Engineer: The target is a glutamine amidotransferase type-2 domain-containing protein from Gammaproteobacteria, and the site is a leucine-rich surface of helices and loops.

Target sequence: MCVIVHKPRDARIPADLLEASLRLNADGWGLMGFDADGELVVERHAETDADAIRAALEAHPEGELVLHLRQRTRGSNEKVNAHPFKIADGLYLMHNGTLPLGGRVPGRSDTWHLVNDLLRPLHGRYPGLLADEVFLQLLELGLKPENKVVLLDAKNSGLAILNRAHGAEFEGLWLSNTRWIDRSRLPLADPPQPQQRSYPADRLNFG

Starting minibinder: RRLSAAVVRLKDGYSVEIYAPDGDDAEKFRRNLQELRRSYSDDDLLDILRDLARLAAGAGIPLRIRR

Modelled complex:
Amino acid sequence: MCVIVHKPRDARIPADLLEASLRLNADGWGLMGFDADGELVVERHAETDADAIRAALEAHPEGELVLHLRQRTRGSNEKVNAHPFKIADGLYLMHNGTLPLGGRVPGRSDTWHLVNDLLRPLHGRYPGLLADEVFLQLLELGLKPENKVVLLDAKNSGLAILNRAHGAEFEGLWLSNTRWIDRSRLPLADPPQPQQRSYPADRLNFG
Amino acid sequence: RRLSAAVVRLKDGYSVEIYAPDGDDAEKFRRNLQELRRSYSDDDLLDILRDLARLAAGAGIPLRIRR
Repeated sequence: MCVIVHKPRDARIPADLLEASLRLNADGWGLMGFDADGELVVERHAETDADAIRAALEAHPEGELVLHLRQRTRGSNEKVNAHPFKIADGLYLMHNGTLPLGGRVPGRSDTWHLVNDLLRPLHGRYPGLLADEVFLQLLELGLKPENKVVLLDAKNSGLAILNRAHGAEFEGLWLSNTRWIDRSRLPLADPPQPQQRSYPADRLNFG
Repeated sequence: RRLSAAVVRLKDGYSVEIYAPDGDDAEKFRRNLQELRRSYSDDDLLDILRDLARLAAGAGIPLRIRR
């Protein structure tokens, strides 16, 4: 499991949220998004470094950013399993959850298999598919609610969050879950119990 | 738990069956697939759906392509 934090341009990730998140998610980190000028930001790190994370966030206070804090449950702590994963030039993915994929390549996570065995081949055959909102709704329907996927598309300056409704809103931020945040340091509401999927009309626009 | 079913008929006798715990989910899948047909041929959709079926089966939404 892991934690994904979406930071809109007008929000900040508070220090106590970051500290509480890092206590349970310290097996690597990544950052993707757009800086104040709309330029692509992407970082992938196999090892967690709290000072480096703070510096990266402070370098882009007006950016729209997505932070991934990895907790190893599948795959090694090698950089090959670090988020975000690159699908193509300007097309990146972060994932929180567990997928019924893996085992084909030893040491590679379920997310690595999602990208290498499904999304890259689909993009290669159908270059517009992962930018097609109707297809993204089909992809979302194919996921269990515990699986959140954030897609970044630099060509359209866009972010799409699949299963956003099954995350949490906190101080202008979106959190992929609250189960993997240390609540003894930051009291958050209890996570909602898993529910039958609902279909909100809010395939959210982060642009 | 009862599964609800939706069916989309494609060319050459192919059909896509989707079974979901919520009938609204099955119908939304059907509608989105029909909408996607405006942009992709039935052959392309079958190719795409074979890949998606691997993910959907593991996610607990059975997707089956029949001929």

How do they meet?

Analyst: All structures and outcomes here are computed rather than measured, so each verdict on binding is a prediction from a modelled interface. The 67-residue binder uses two helices. The first lies against target Val134, Phe135, Leu138 and Leu141. The second covers target Leu118 and Leu122, with aspartates meeting target Arg125 and Tyr126. Each mutant is compared with the parent, the best design so far.

Engineer: What happens with glycine in place of both Leu33 and Leu52 in the binder?

Analyst: A large predicted loss, so the parent stays. Leu33, in the first helix, grazes target Leu138, while Leu52, in the second, rests against target Leu138 and Leu139. The mutant cannot be placed reliably on the target. Glycine removes hydrophobic bulk and may destabilize both helices, though the two effects cannot be separated.

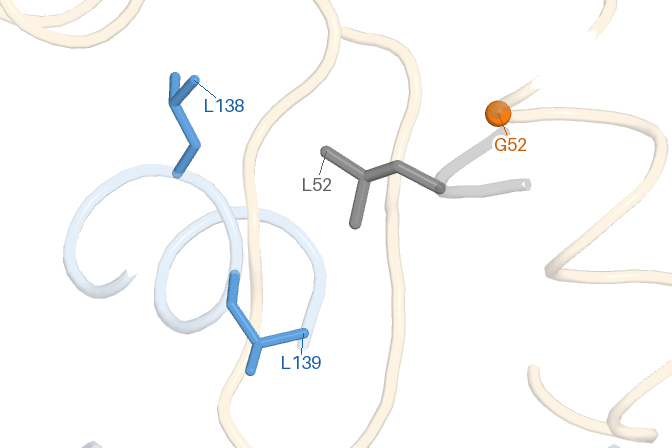
Glycine in place of binder Leu52, overlaid on the parent's pose near target Leu138 and Leu139, with the old side chain gray, the new residue orange and target residues blue. Only one of the repeated predictions is pictured each time, with dashes for its possible hydrogen bonds; some don't hold up in repeat predictions, and the text doesn't count them.

Engineer: And glutamate in place of Asp24, with leucine in place of Asn32?

Analyst: The modelled interaction gets stronger, and this becomes the parent. Both sit in the first helix, where position 24 makes no consistent contact before or after. Leu32 gives up asparagine's hydrogen bond to target Gln137 but nestles against that residue, Val134 and Leu138. Leucine plausibly suits this largely nonpolar patch better, although neither substitution is isolated.

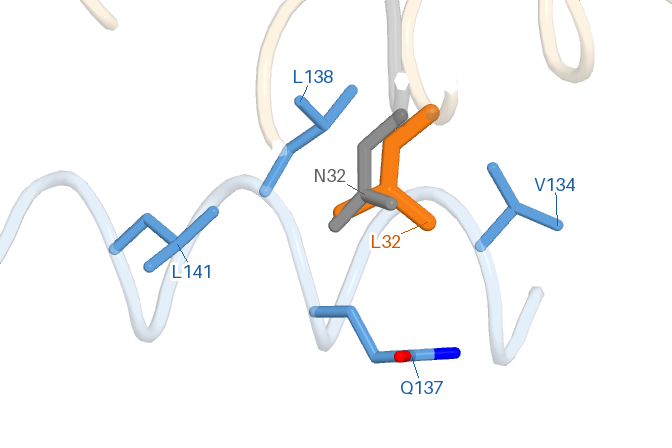
Leucine in place of binder Asn32, with target Val134, Gln137, Leu138 and Leu141.

Engineer: What about tryptophan in place of Ile48?

Analyst: It is predicted to be severely damaging and is dropped. Ile48, in the second helix, fits among target Leu122, Tyr126, Leu129 and Phe135. Tryptophan holds none of those contacts, the binder shifts, and its Tyr40, Asp51 and Leu52 also lose contacts. The double ring is probably too large for the space.

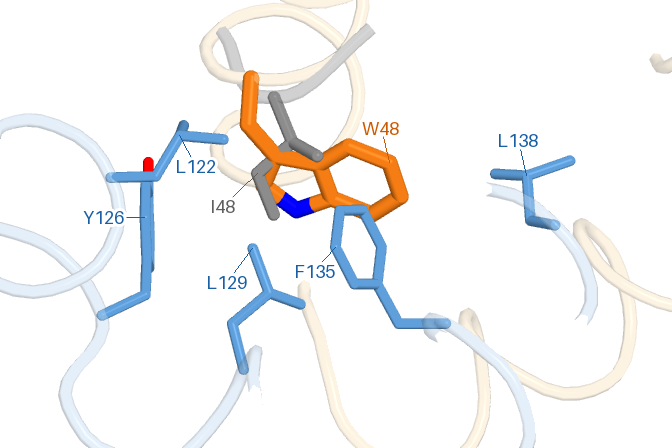
Tryptophan in place of binder Ile48, with target Leu122, Tyr126, Leu129 and Phe135.

Engineer: Glutamate in place of Lys28, together with proline in place of Arg54?

Analyst: A predicted gain, and both carry forward. Position 28, in the first helix, touches target Leu141 either way. Position 54, in the second, trades a glancing contact with target Asp117 for one with Pro100. Binder Ala59 picks up target Gly142, while binder Leu52 loosens from target Leu139. These changes don't clearly explain the result, especially as proline usually strains a helix.

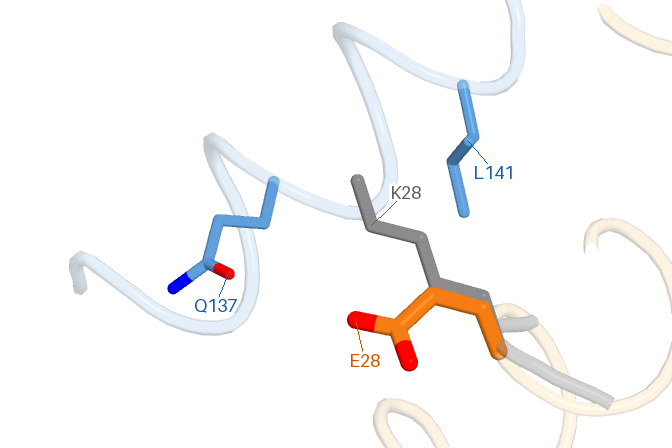
Glutamate in place of binder Lys28, with the old binder overlaid on the new pose near target Gln137 and Leu141.

Engineer: How does isoleucine in place of Leu52 fare?

Analyst: It is predicted to be tolerated, with no advantage, so the parent stays. Leucine now only skims target Leu118, Phe135 and Leu139, whereas isoleucine settles against Phe135. The similar hydrophobic side chains seem interchangeable here.

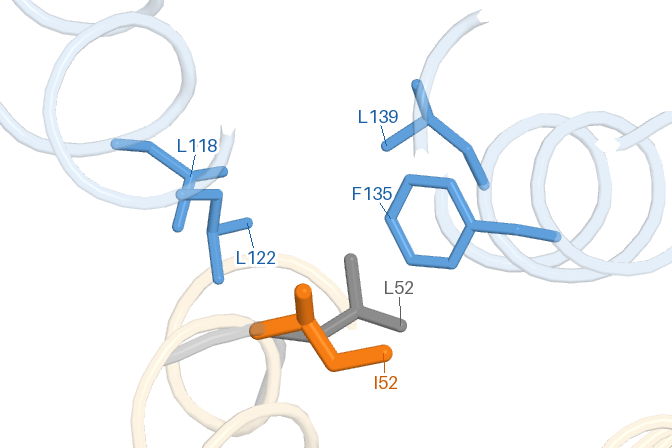
Isoleucine in place of binder Leu52, with target Leu118, Leu122, Phe135 and Leu139.

Engineer: And glutamate in place of Ser39, with tyrosine in place of Leu52?

Analyst: Predicted binding hardly changes, and neither is kept. Ser39, in the first helix, brushes target Asp132, so glutamate brings like charges together. Tyr52 lies against target Leu138 and Gly142 and hydrogen-bonds to their backbones, but binder Leu55 and Ala59 lose target Pro100 and Leu143, respectively. Benefits and costs may cancel.

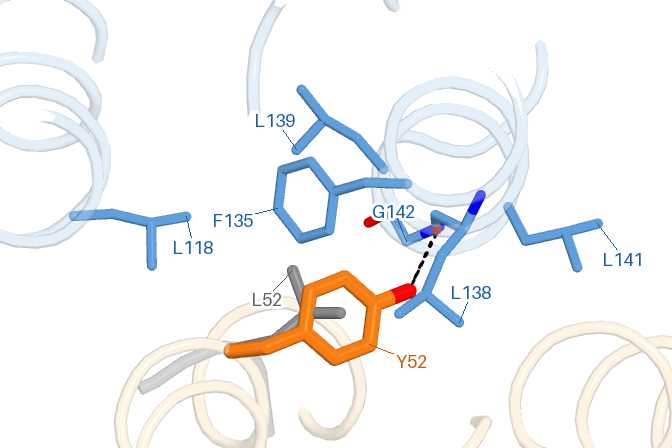
Tyrosine in place of binder Leu52, with target Phe135, Leu138, Leu139 and Gly142.

Engineer: What of glutamate in place of Tyr19 and aspartate in place of Glu24?

Analyst: The mutant is about as likely to bind, by the model, and the parent stands. Position 19, on the second strand, has no lasting target contact either way. The shorter Asp24 loses the salt bridge that Glu24 makes to target Arg197 in this parent and just reaches Gln196. Binder Asp25 gains a bridge to that arginine, perhaps compensating.

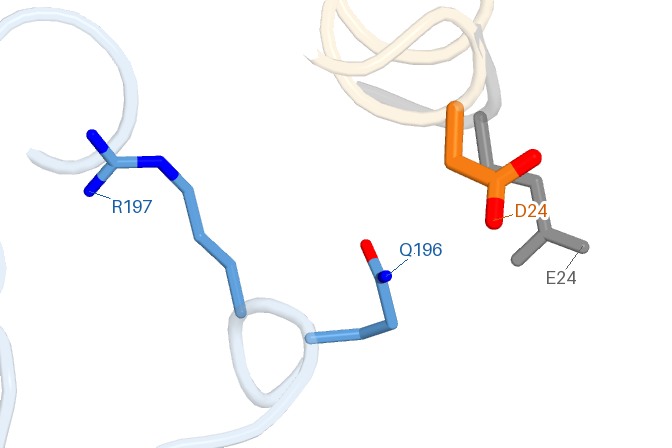
Aspartate in place of binder Glu24, with target Gln196 and Arg197.

Engineer: Isoleucine in place of Glu35?

Analyst: No appreciable predicted gain or loss, so Glu35 stays. Either side chain leans on target Val134 from the first helix, suggesting that this contact doesn't depend on charge.

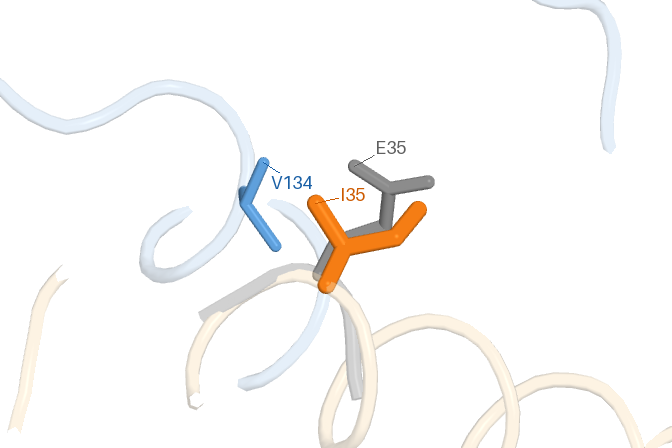
Isoleucine in place of binder Glu35, with target Val134.

Engineer: What about tyrosine in place of Leu33, plus tryptophan in place of Asp47?

Analyst: The modelled interaction gets much weaker, and both are discarded. Asp47, in the second helix, forms a salt bridge with target Arg125 and a hydrogen bond to Tyr126. Tryptophan spreads over target Pro121, Leu122, Arg125 and Tyr126 but makes neither bond, and binder Asp51 loses its own bridge. Added surface may not repay the lost polar pairing. However, Tyr33 also loses a faint contact with target Leu138 and could share the blame.

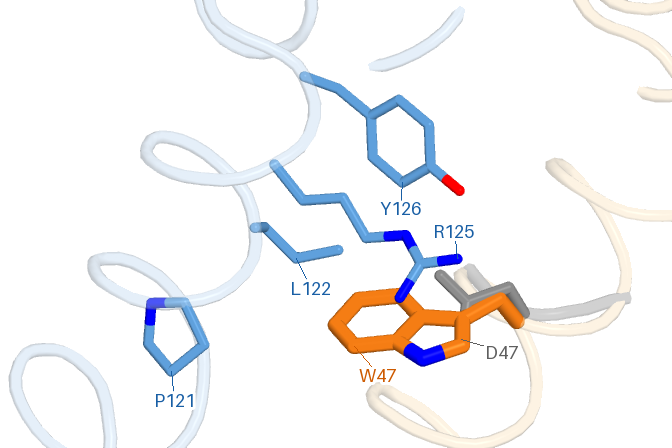
Tryptophan in place of binder Asp47, with target Pro121, Leu122, Arg125 and Tyr126.

Engineer: And isoleucine in place of Pro62?

Analyst: That is predicted to strengthen binding, giving a new parent. Neither residue, on the third strand, holds a target contact, so contacts offer no explanation. Isoleucine generally suits strands better than proline and may steady the fold.

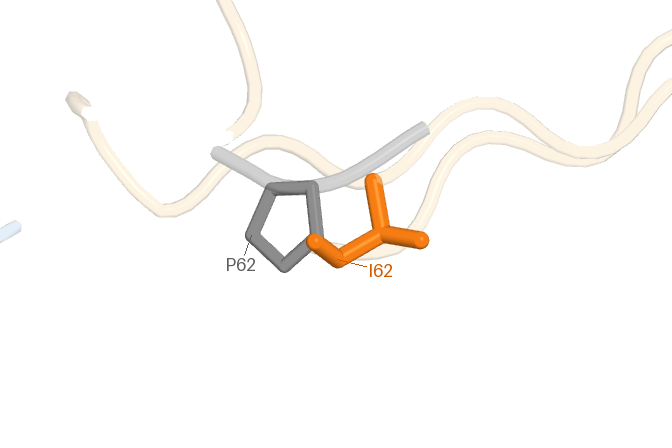
Isoleucine in place of binder Pro62, with no target residue near enough to draw.

Engineer: Valine in place of Arg1, with tyrosine in place of Leu36?

Analyst: This mutant is far less likely to bind, by the model, and is set aside. Position 1, at the binder's tip, stays off the interface. Leu36, in the first helix, meets target Val134 and Phe135. Tyrosine adds target Leu129 and Leu138, but binder Tyr40 loses its hydrogen bond to the target's Leu129 backbone. A larger, more polar ring may fit this patch poorly, though its effect isn't isolated.

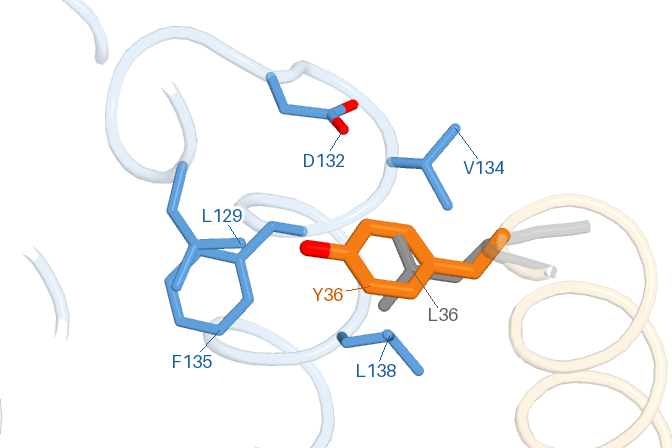
Tyrosine in place of binder Leu36, with target Leu129, Val134, Phe135 and Leu138.

Engineer: How about arginine in place of Ala5 and glycine in place of Asp51?

Analyst: The pair is predicted to be neutral and isn't kept. Position 5, on the first strand, engages the target in neither form. In the second helix, Gly51 gives up the salt bridge to target Arg125 and contact with Leu122, only grazing Leu118. Binder Leu52 regains target Leu139, which may offset that.

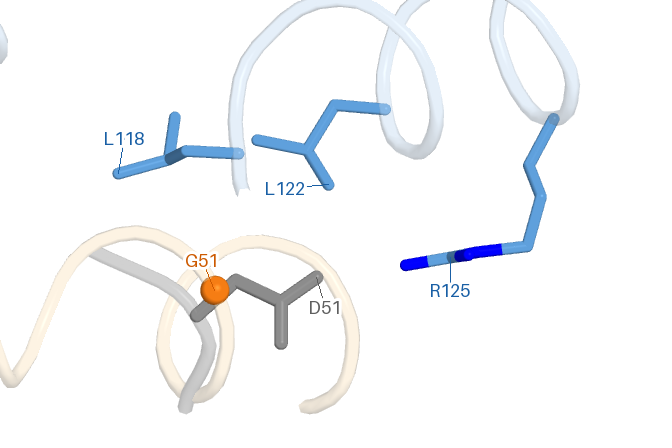
Glycine in place of binder Asp51, with target Leu118, Leu122 and Arg125.

Engineer: And glycine in place of Asp51 alone?

Analyst: Again the modelled interaction is about level, and the parent stays. The same contacts are exchanged, and binder Tyr40 loses its hydrogen bond to the target backbone. The Asp51 salt bridge therefore looks dispensable even without Arg5. Losing Tyr40's bond also seems insufficient to explain the Tyr36 mutant's result.

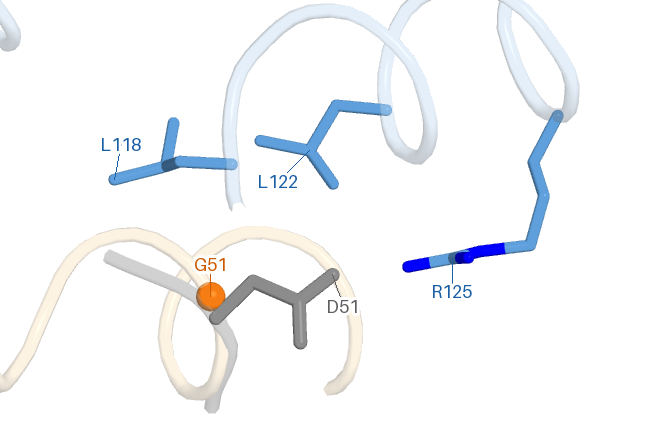
Glycine alone in place of binder Asp51, with target Leu118, Leu122 and Arg125.

Engineer: What does alanine in place of Arg30 do?

Analyst: Predicted binding is essentially unchanged, so Arg30 remains. Although it belongs to the first helix, neither side chain keeps hold of the target, which probably explains the indifference.

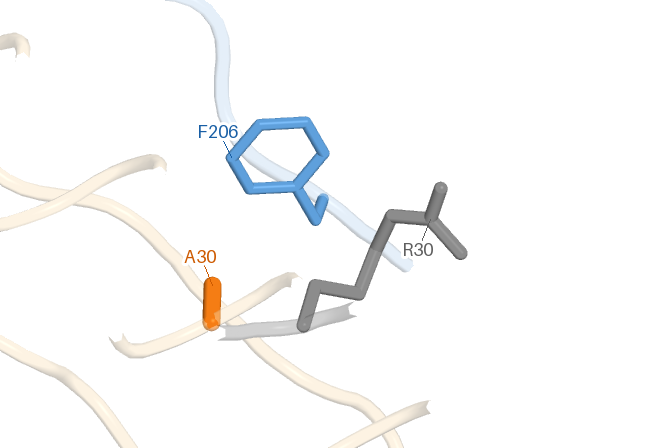
Alanine in place of binder Arg30, with target Phe206.

Engineer: Arginine in place of Tyr40, with valine in place of Ala56?

Analyst: Together they are predicted to weaken binding, and neither is kept. Tyr40, in the loop between the helices, lies against target Tyr126 and Leu129 and bonds to the latter's backbone, all of which arginine loses. Ala56, in the second helix, skims target Gly142, whereas Val56 meets target Leu129, Asp132, Val134 and Phe135 in a different pose. Either the missing ring or the added bulk could drive that move.

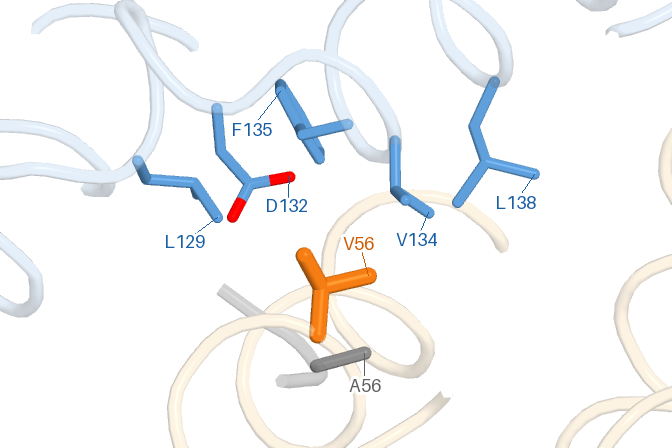
Valine in place of binder Ala56, with the old binder overlaid on the new pose near target Leu129, Asp132, Val134 and Phe135.

Engineer: Which design is best overall?

Analyst: The one carrying Glu24, Glu28, Leu32, Pro54 and Ile62, a large predicted gain over the start with a confidently modelled interface.

Its sequence: RRLSAAVVRLKDGYSVEIYAPDGEDAEEFRRLLQELRRSYSDDDLLDILRDLAPLAAGAGIILRIRR

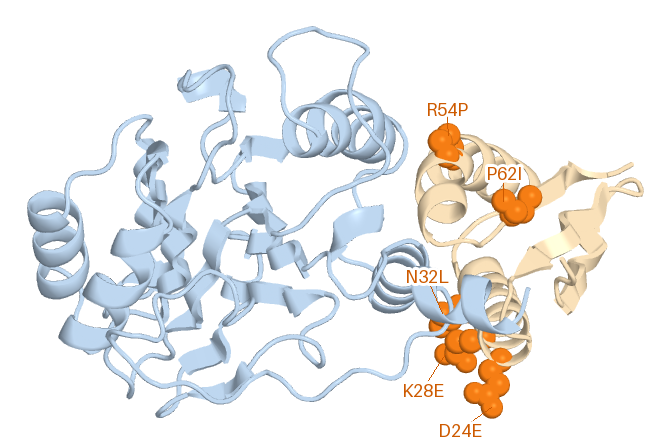
The whole final complex, with the target pale blue, the binder pale orange and side chains that differ from the start as orange spheres.

Engineer: So what does this target want from a binder?

Analyst: The predictions favor a closely fitted hydrophobic face with polar edges. Binder Phe29, Leu32 and Leu36 cover the target helix from Val134 to Leu141. Binder Ile48 fills the space beside target Leu122 and Phe135, and binder Leu55, Ala59 and Ile61 extend the nonpolar face.

At the edges, they favor an aromatic Tyr40 against target Tyr126 and Leu129, an acidic Asp47 facing target Arg125 and Tyr126, and acids at positions 24 and 25 near target Arg197. Away from the interface, isoleucine is preferred to proline at binder position 62, while positions 30, 35, 51 and 52 allow some variation.

The clearest thing to avoid is tryptophan's bulk at position 48. Paired substitutions also argue, less specifically, against glycines at 33 and 52, large rings at 33, 36 or 47, and replacing Tyr40 while enlarging Ala56. Touching more of the target does not by itself bring a predicted gain.